Substitutions in a minibinder against a DUF2442 domain-containing protein

A tryptophan on a helix of the target, a DUF2442 domain-containing protein from an unclassified Aureimonas, was the landmark of a site that mixed hydrophobic and acidic residues. All structures and binding effects described here were computed, and none was measured.

Target sequence: MTYRIQQAHALDNHRLRIVWTDGLTGTVDFERFMRTVPIYAALHDPAVFRDVRLYEYGHSIYWMGPDGCEIDICPDVLRAEIDPDVAAWIDTMASDQNRQSAAE

Starting minibinder, 89 residues: GDERAYEVYERRRERVPPGSYLQVLHRLVFALYRLEEDPSLSNEELARAAVDAARRMGFELPAELVERAERAASVEEVLEEIVEYFARR

The predicted pose of the binder on its target:
Amino acid sequence: MTYRIQQAHALDNHRLRIVWTDGLTGTVDFERFMRTVPIYAALHDPAVFRDVRLYEYGHSIYWMGPDGCEIDICPDVLRAEIDPDVAAWIDTMASDQNRQSAAE
Amino acid sequence: GDERAYEVYERRRERVPPGSYLQVLHRLVFALYRLEEDPSLSNEELARAAVDAARRMGFELPAELVERAERAASVEEVLEEIVEYFARR
Repeated sequence: MTYRIQQAHALDNHRLRIVWTDGLTGTVDFERFMRTVPIYAALHDPAVFRDVRLYEYGHSIYWMGPDGCEIDICPDVLRAEIDPDVAAWIDTMASDQNRQSAAE
Repeated sequence: GDERAYEVYERRRERVPPGSYLQVLHRLVFALYRLEEDPSLSNEELARAAVDAARRMGFELPAELVERAERAASVEEVLEEIVEYFARR
């Protein structure tokens, strides 16, 4: 299923309010991503985080990093934070991958 | 453009592990397909852009894979080499 974002804006405490074109709306807590993925460490700066932007096609959001590079997020990972069907799909993939990794 | 890149990503996302691999796949596809229309870029330069996209997500591609990607005849071949590598992980 194709997901596009209609609106995104920053809230306090490293949260985002996101409206998707299919009507799904939710709040995403970005703290976990900032803790676990090095590229997102720049988002600890509130001025960077607050300046969240939407790509013209609407396939995802991004920020401008201090080095001038775009910091983006995979739309499936982002949507999984508020859509239980996507979260379940990603969990199924993780279970299959864990079995494959153990077999190595 | 971004619409084409998203379609290419969507077709392949089930072939890679979730989490950081999905993030890298997304970044790779968009890097490659934004640059595809630039006639001044070689396949070697496109492969290097793919490596840089992966590195920014904390992922190092093996040198042997990078060399194969640099010899690819098209953007789609570069992408397929990398996706196959991810699928085996």

Each mutant was made from, and compared with, the incumbent, the best design up to that point. All substitutions were in the binder.

The F30->E mutant versus the starting design: predicted binding was far weaker. On helix 2, F30 had rested against target H59, whereas the mutant could not be placed reliably. A carboxylate probably suited this acidic surface poorly.

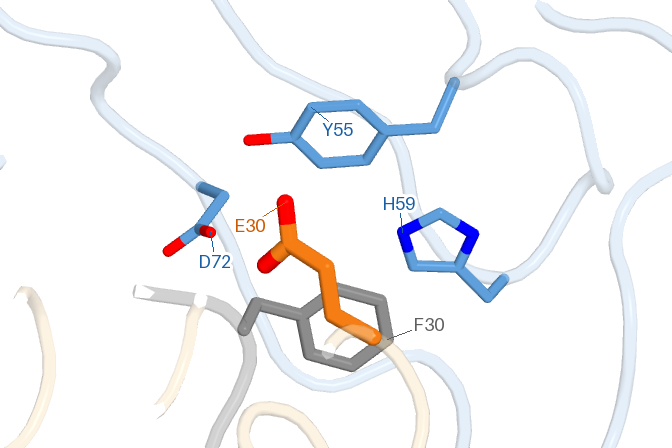
F30->E near target Y55, H59 and D72, with the old side chain gray, the new one orange and target residues blue. Throughout, dashed lines are the polar contacts of just the one model drawn; only those that persist from model to model count as bonds in the text.

With E3->D made, recognition of the target was expected to deteriorate. E3, on helix 1, had lain against target Y57, and shortening it left no dependable binding geometry. The contacts did not reveal why.

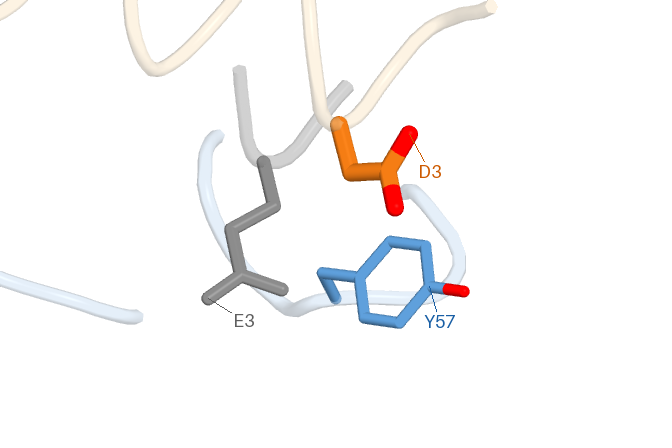
E3->D beside target Y57.

Scored R88->N. Computed verdict: neutral. Neither residue at this helix 5 position kept a lasting contact with the target, and the starting design remained the incumbent.

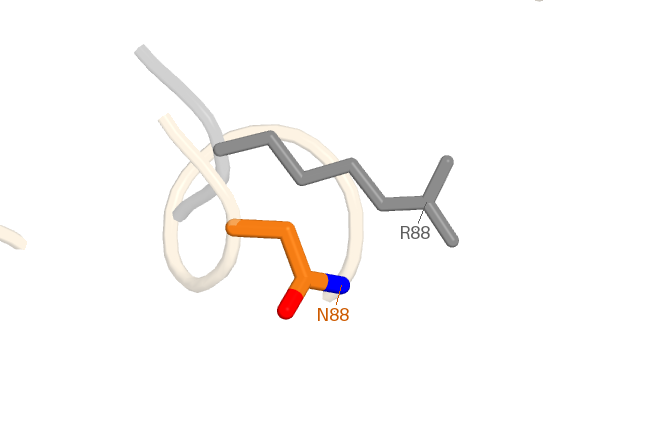
R88->N, with no target residue near enough to draw.

The R13->N mutant versus the incumbent: modelled binding was weaker. From helix 1, R13 had formed a salt bridge with target D76, leaned on W89 and hydrogen-bonded to the M1 backbone. The mutant's placement was uncertain, plausibly because asparagine lacks both the charge and the reach.

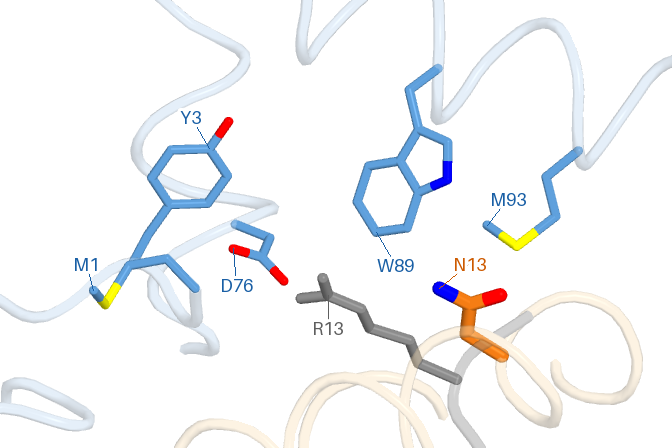
R13->N among target M1, Y3, D76 and W89.

With E3->D/Q23->L/R56->M made, recognition was predicted to improve greatly. Binder D3 still met target Y57. On helix 2, Q23 had hydrogen-bonded to target Y40 and the C74 backbone, while L23 made a nonpolar contact with V77. On helix 3, M56 gave up the salt bridge to target D67, stayed against I39 and C69, and gained a backbone hydrogen bond with I39. This mutant alone could not apportion the credit, and all three substitutions were carried forward.

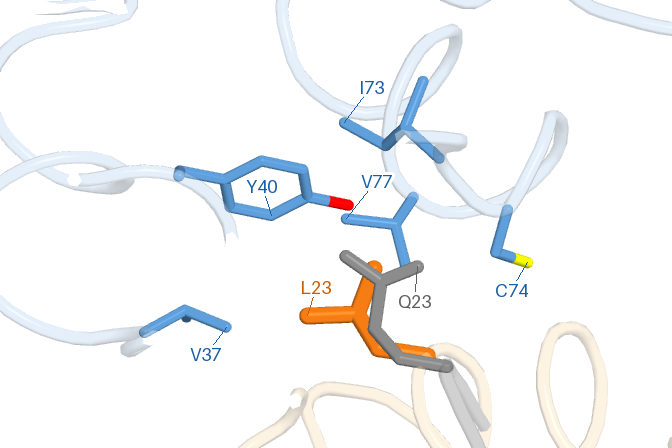
Q23->L among target V37, Y40, I73, C74 and V77.

Scored the reversion M56->R. Predicted verdict: neutral. Arginine recovered the salt bridge to target D67 and kept the backbone bond with I39. Since methionine was dispensable and E3->D alone had hurt, L23 was the likeliest source of the preceding gain. The incumbent kept M56.

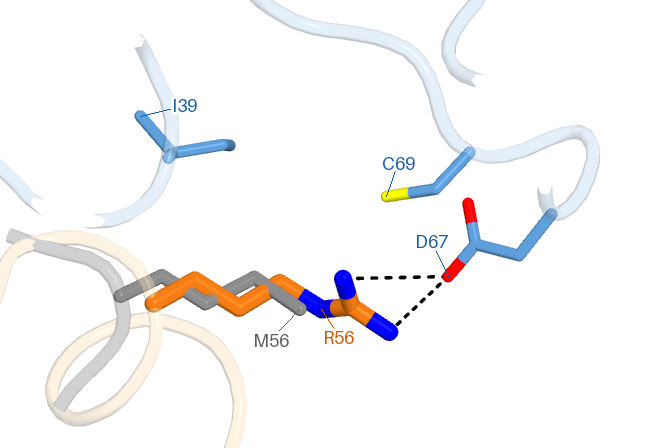
M56->R beside target I39, D67 and C69.

The Y9->F mutant versus the incumbent: computed binding was far weaker. The ring on helix 1 still touched target C74, but removing its hydroxyl removed the hydrogen bond to target D76, suggesting that this bond was an anchor.

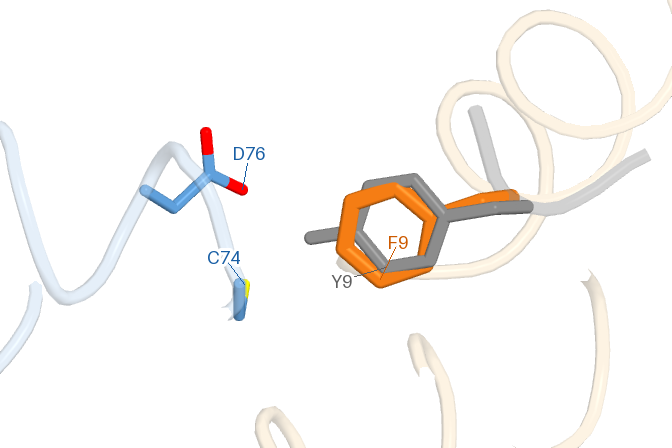
Y9->F beside target C74 and D76.

With P18->S/L22->A/L23->M made, recognition was expected to deteriorate. Binder P18, in a loop, and L22, on helix 2, had both pressed on target W89, while their smaller replacements only grazed the target around I90. M23 spread across target Y40, I73, C74, V77 and M93, and the binder shifted. Uncovering W89 may have been the cost, though no substitution was isolated.

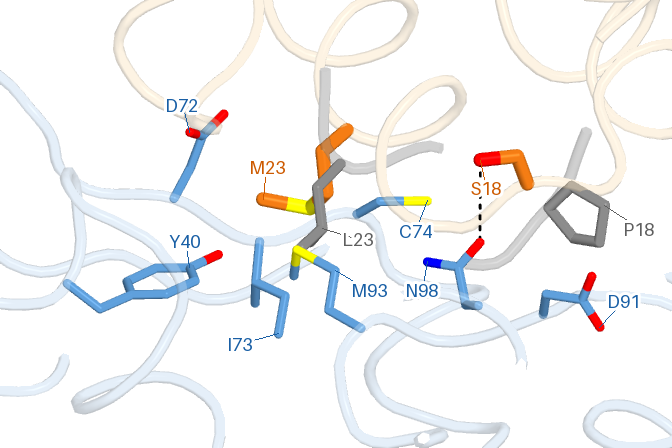
L23->M and P18->S with target Y40, I73, C74, D91 and M93.

Scored M56->F. Modelled verdict: loss. The ring kept target I39 and C69 and reached I71, but the backbone hydrogen bond with I39 disappeared, as did the contact of binder M57 with target V37. A rigid ring may have held the backbones apart.

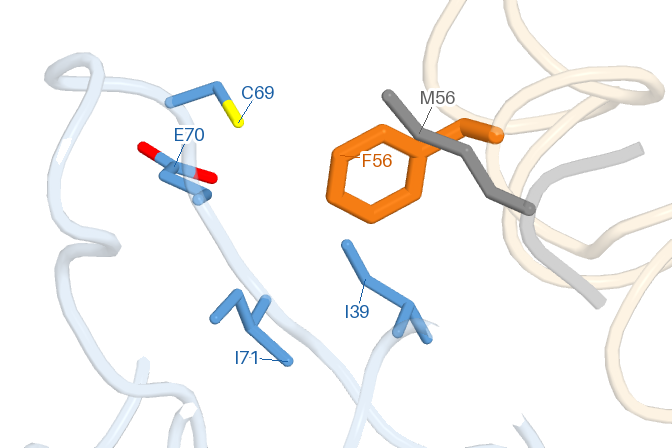
M56->F near target I39, C69, E70 and I71.

The P18->N mutant versus the incumbent: predicted binding was tighter. Proline had sat against target W89 and I90, whereas asparagine merely brushed I90 and D91, so the contacts did not explain the gain. N18 was carried forward.

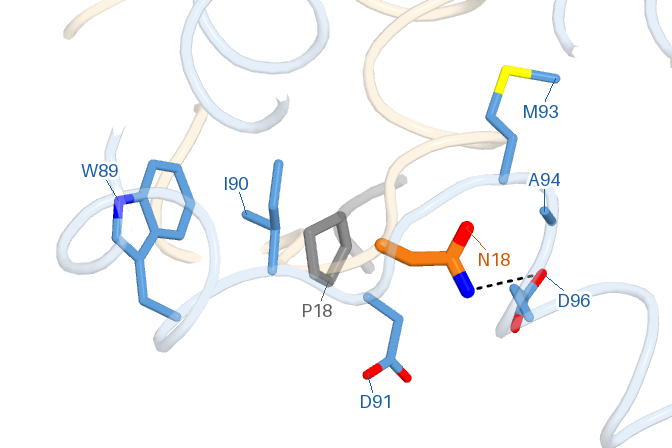
P18->N near target W89, I90, D91 and M93.

With M56->Y made, recognition was predicted to deteriorate. Like phenylalanine, tyrosine stayed on target I39 and C69 but lost the backbone bond to I39. That strengthened the inference that this position suited a flexible chain such as methionine or arginine.

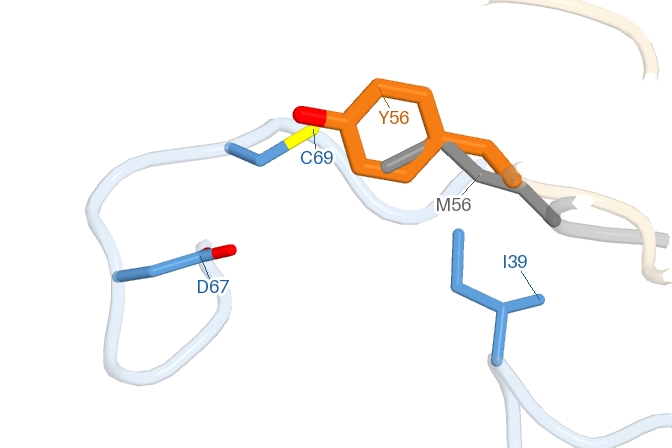
M56->Y beside target I39, D67 and C69.

Scored R34->W. Computed verdict: neutral. The salt bridge from helix 2 to target E70 vanished, and tryptophan found no stable partner, so the bridge apparently contributed little. The incumbent kept R34.

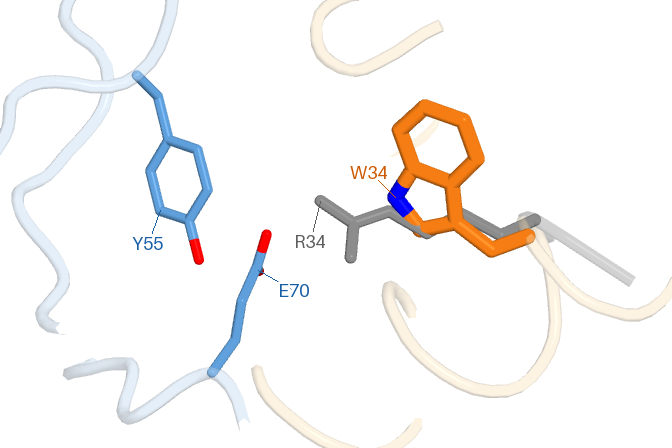
R34->W near target Y55 and E70.

The F30->I mutant versus the incumbent: modelled binding was tighter. The side chain exchanged target H59 for Y55, and binder D2 gained a hydrogen bond to the backbone of target E56. Given the earlier glutamate result, this spot seemed to prefer a nonpolar residue, with compact isoleucine fitting better than a ring. I30 was carried forward.

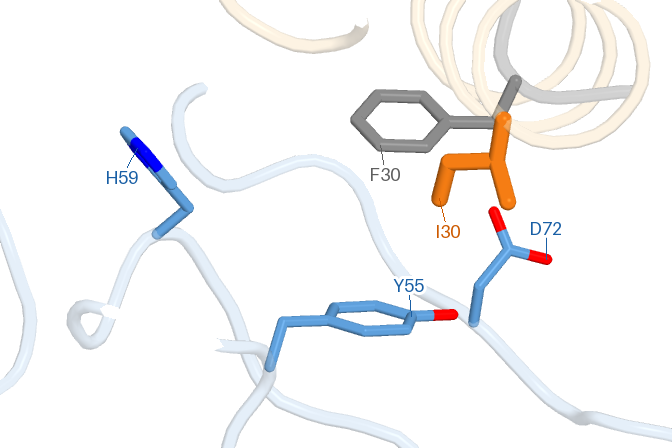
F30->I near target Y55, H59 and D72.

With D2->E/P17->L/R27->W made, recognition was expected to deteriorate sharply. Binder E2 bonded to the target backbone at E56 and Y57, and loop residue 17 traded its contact with target W89 for a backbone bond with D91. On helix 2, W27 lay on target I39 and I71, giving up arginine's salt bridge to D72 and hydrogen bond to the E70 backbone. That loss was a plausible cause, but the three effects were not separated.

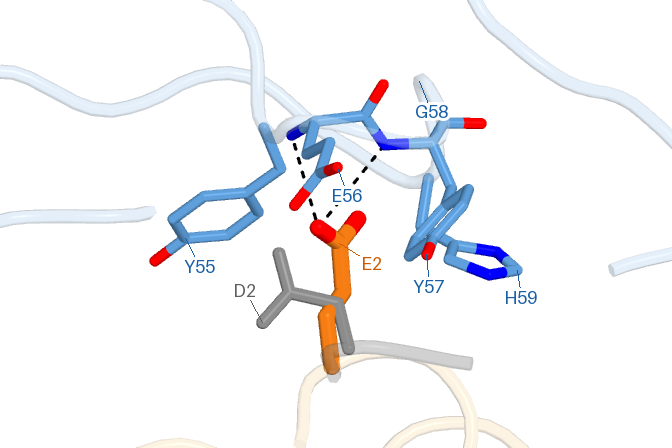
D2->E near target Y55, E56, Y57 and H59.

Scored R27->E. Predicted verdict: large loss. The same links to target D72 and E70 disappeared, and a negative charge now sat beside D72. Lost attraction and added repulsion probably both counted.

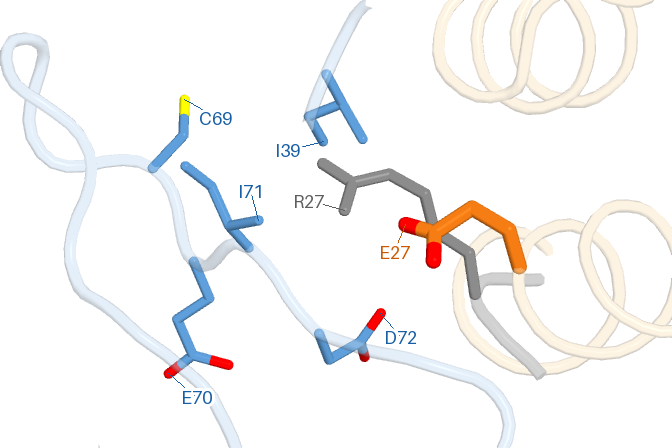
R27->E among target I39, E70, I71 and D72.

The Y9->N mutant versus the incumbent: computed binding was far weaker. Tyrosine had touched target C74 and hydrogen-bonded to D76, while the mutant had no trustworthy placement. Asparagine can donate hydrogen bonds but was presumably too short to deliver one here.

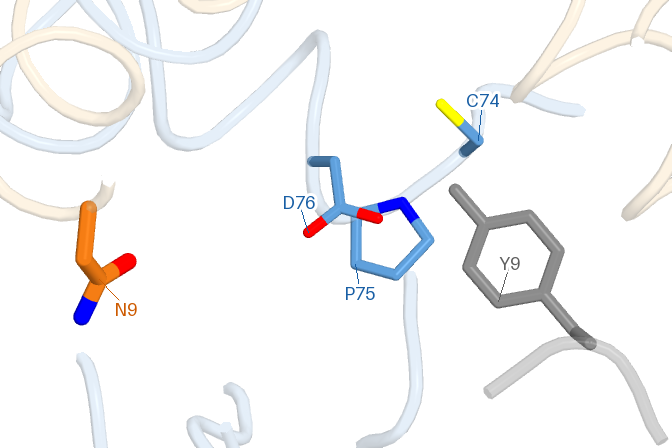
Y9->N, laid onto the earlier design's pose, with target C74, P75 and D76.

With P17->N/L22->I/R34->V made, recognition was predicted to deteriorate sharply. Binder N17 only skimmed target W89, I22 left W89 for V77 while keeping I90, and V34 lost the bridge to target E70. Because that bridge had seemed dispensable, looser packing around W89 was the likelier cause, though this was not tested separately.

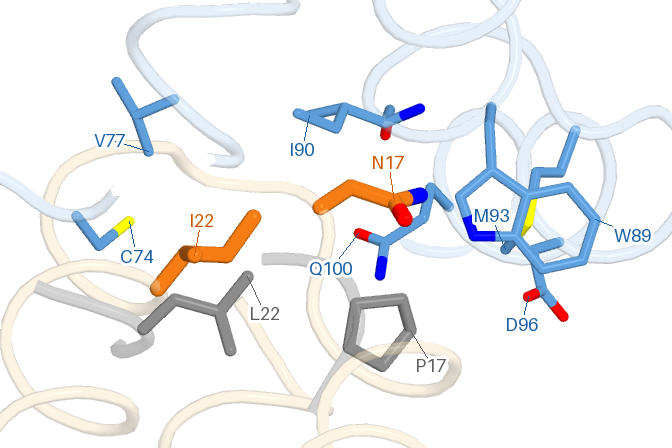
L22->I and P17->N with target C74, V77, W89 and I90.

The best design overall was the F30->I mutant, which carried E3->D/P18->N/Q23->L/F30->I/R56->M. It was predicted to bind far better than the start, and its interface was modelled with confidence.

Final sequence: GDDRAYEVYERRRERVPNGSYLLVLHRLVIALYRLEEDPSLSNEELARAAVDAARMMGFELPAELVERAERAASVEEVLEEIVEYFARR

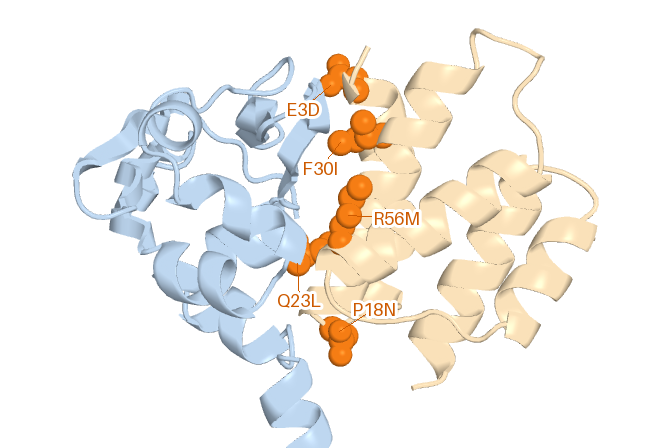
The final complex, with the target pale blue, the binder pale orange and side chains that differ from the start as orange spheres.

The predictions favored a binder that met the target's aspartates with long polar side chains: tyrosine at 9 and arginine at 13 for target D76, and arginine at 27 for target D72. Nonpolar residues complemented these, with leucine at 23 against target Y40, I73, C74 and V77, and isoleucine at 30 against target Y55. Keeping binder P17 and L22 on target W89 also appeared useful, although that evidence came only from combined substitutions. Asparagine was preferred to proline at 18 for unclear reasons, and position 56 did best with a flexible chain compatible with the backbone bond to target I39.

The predictions disfavored glutamate at binder positions 27 and 30, aromatic rings at 56, shortening residues 9 or 13 to asparagine, and removing the hydroxyl of Y9. Salt bridges were not equally valuable: those to target D72 and D76 appeared to matter, whereas those to D67 and E70 could be given up with little change in predicted binding.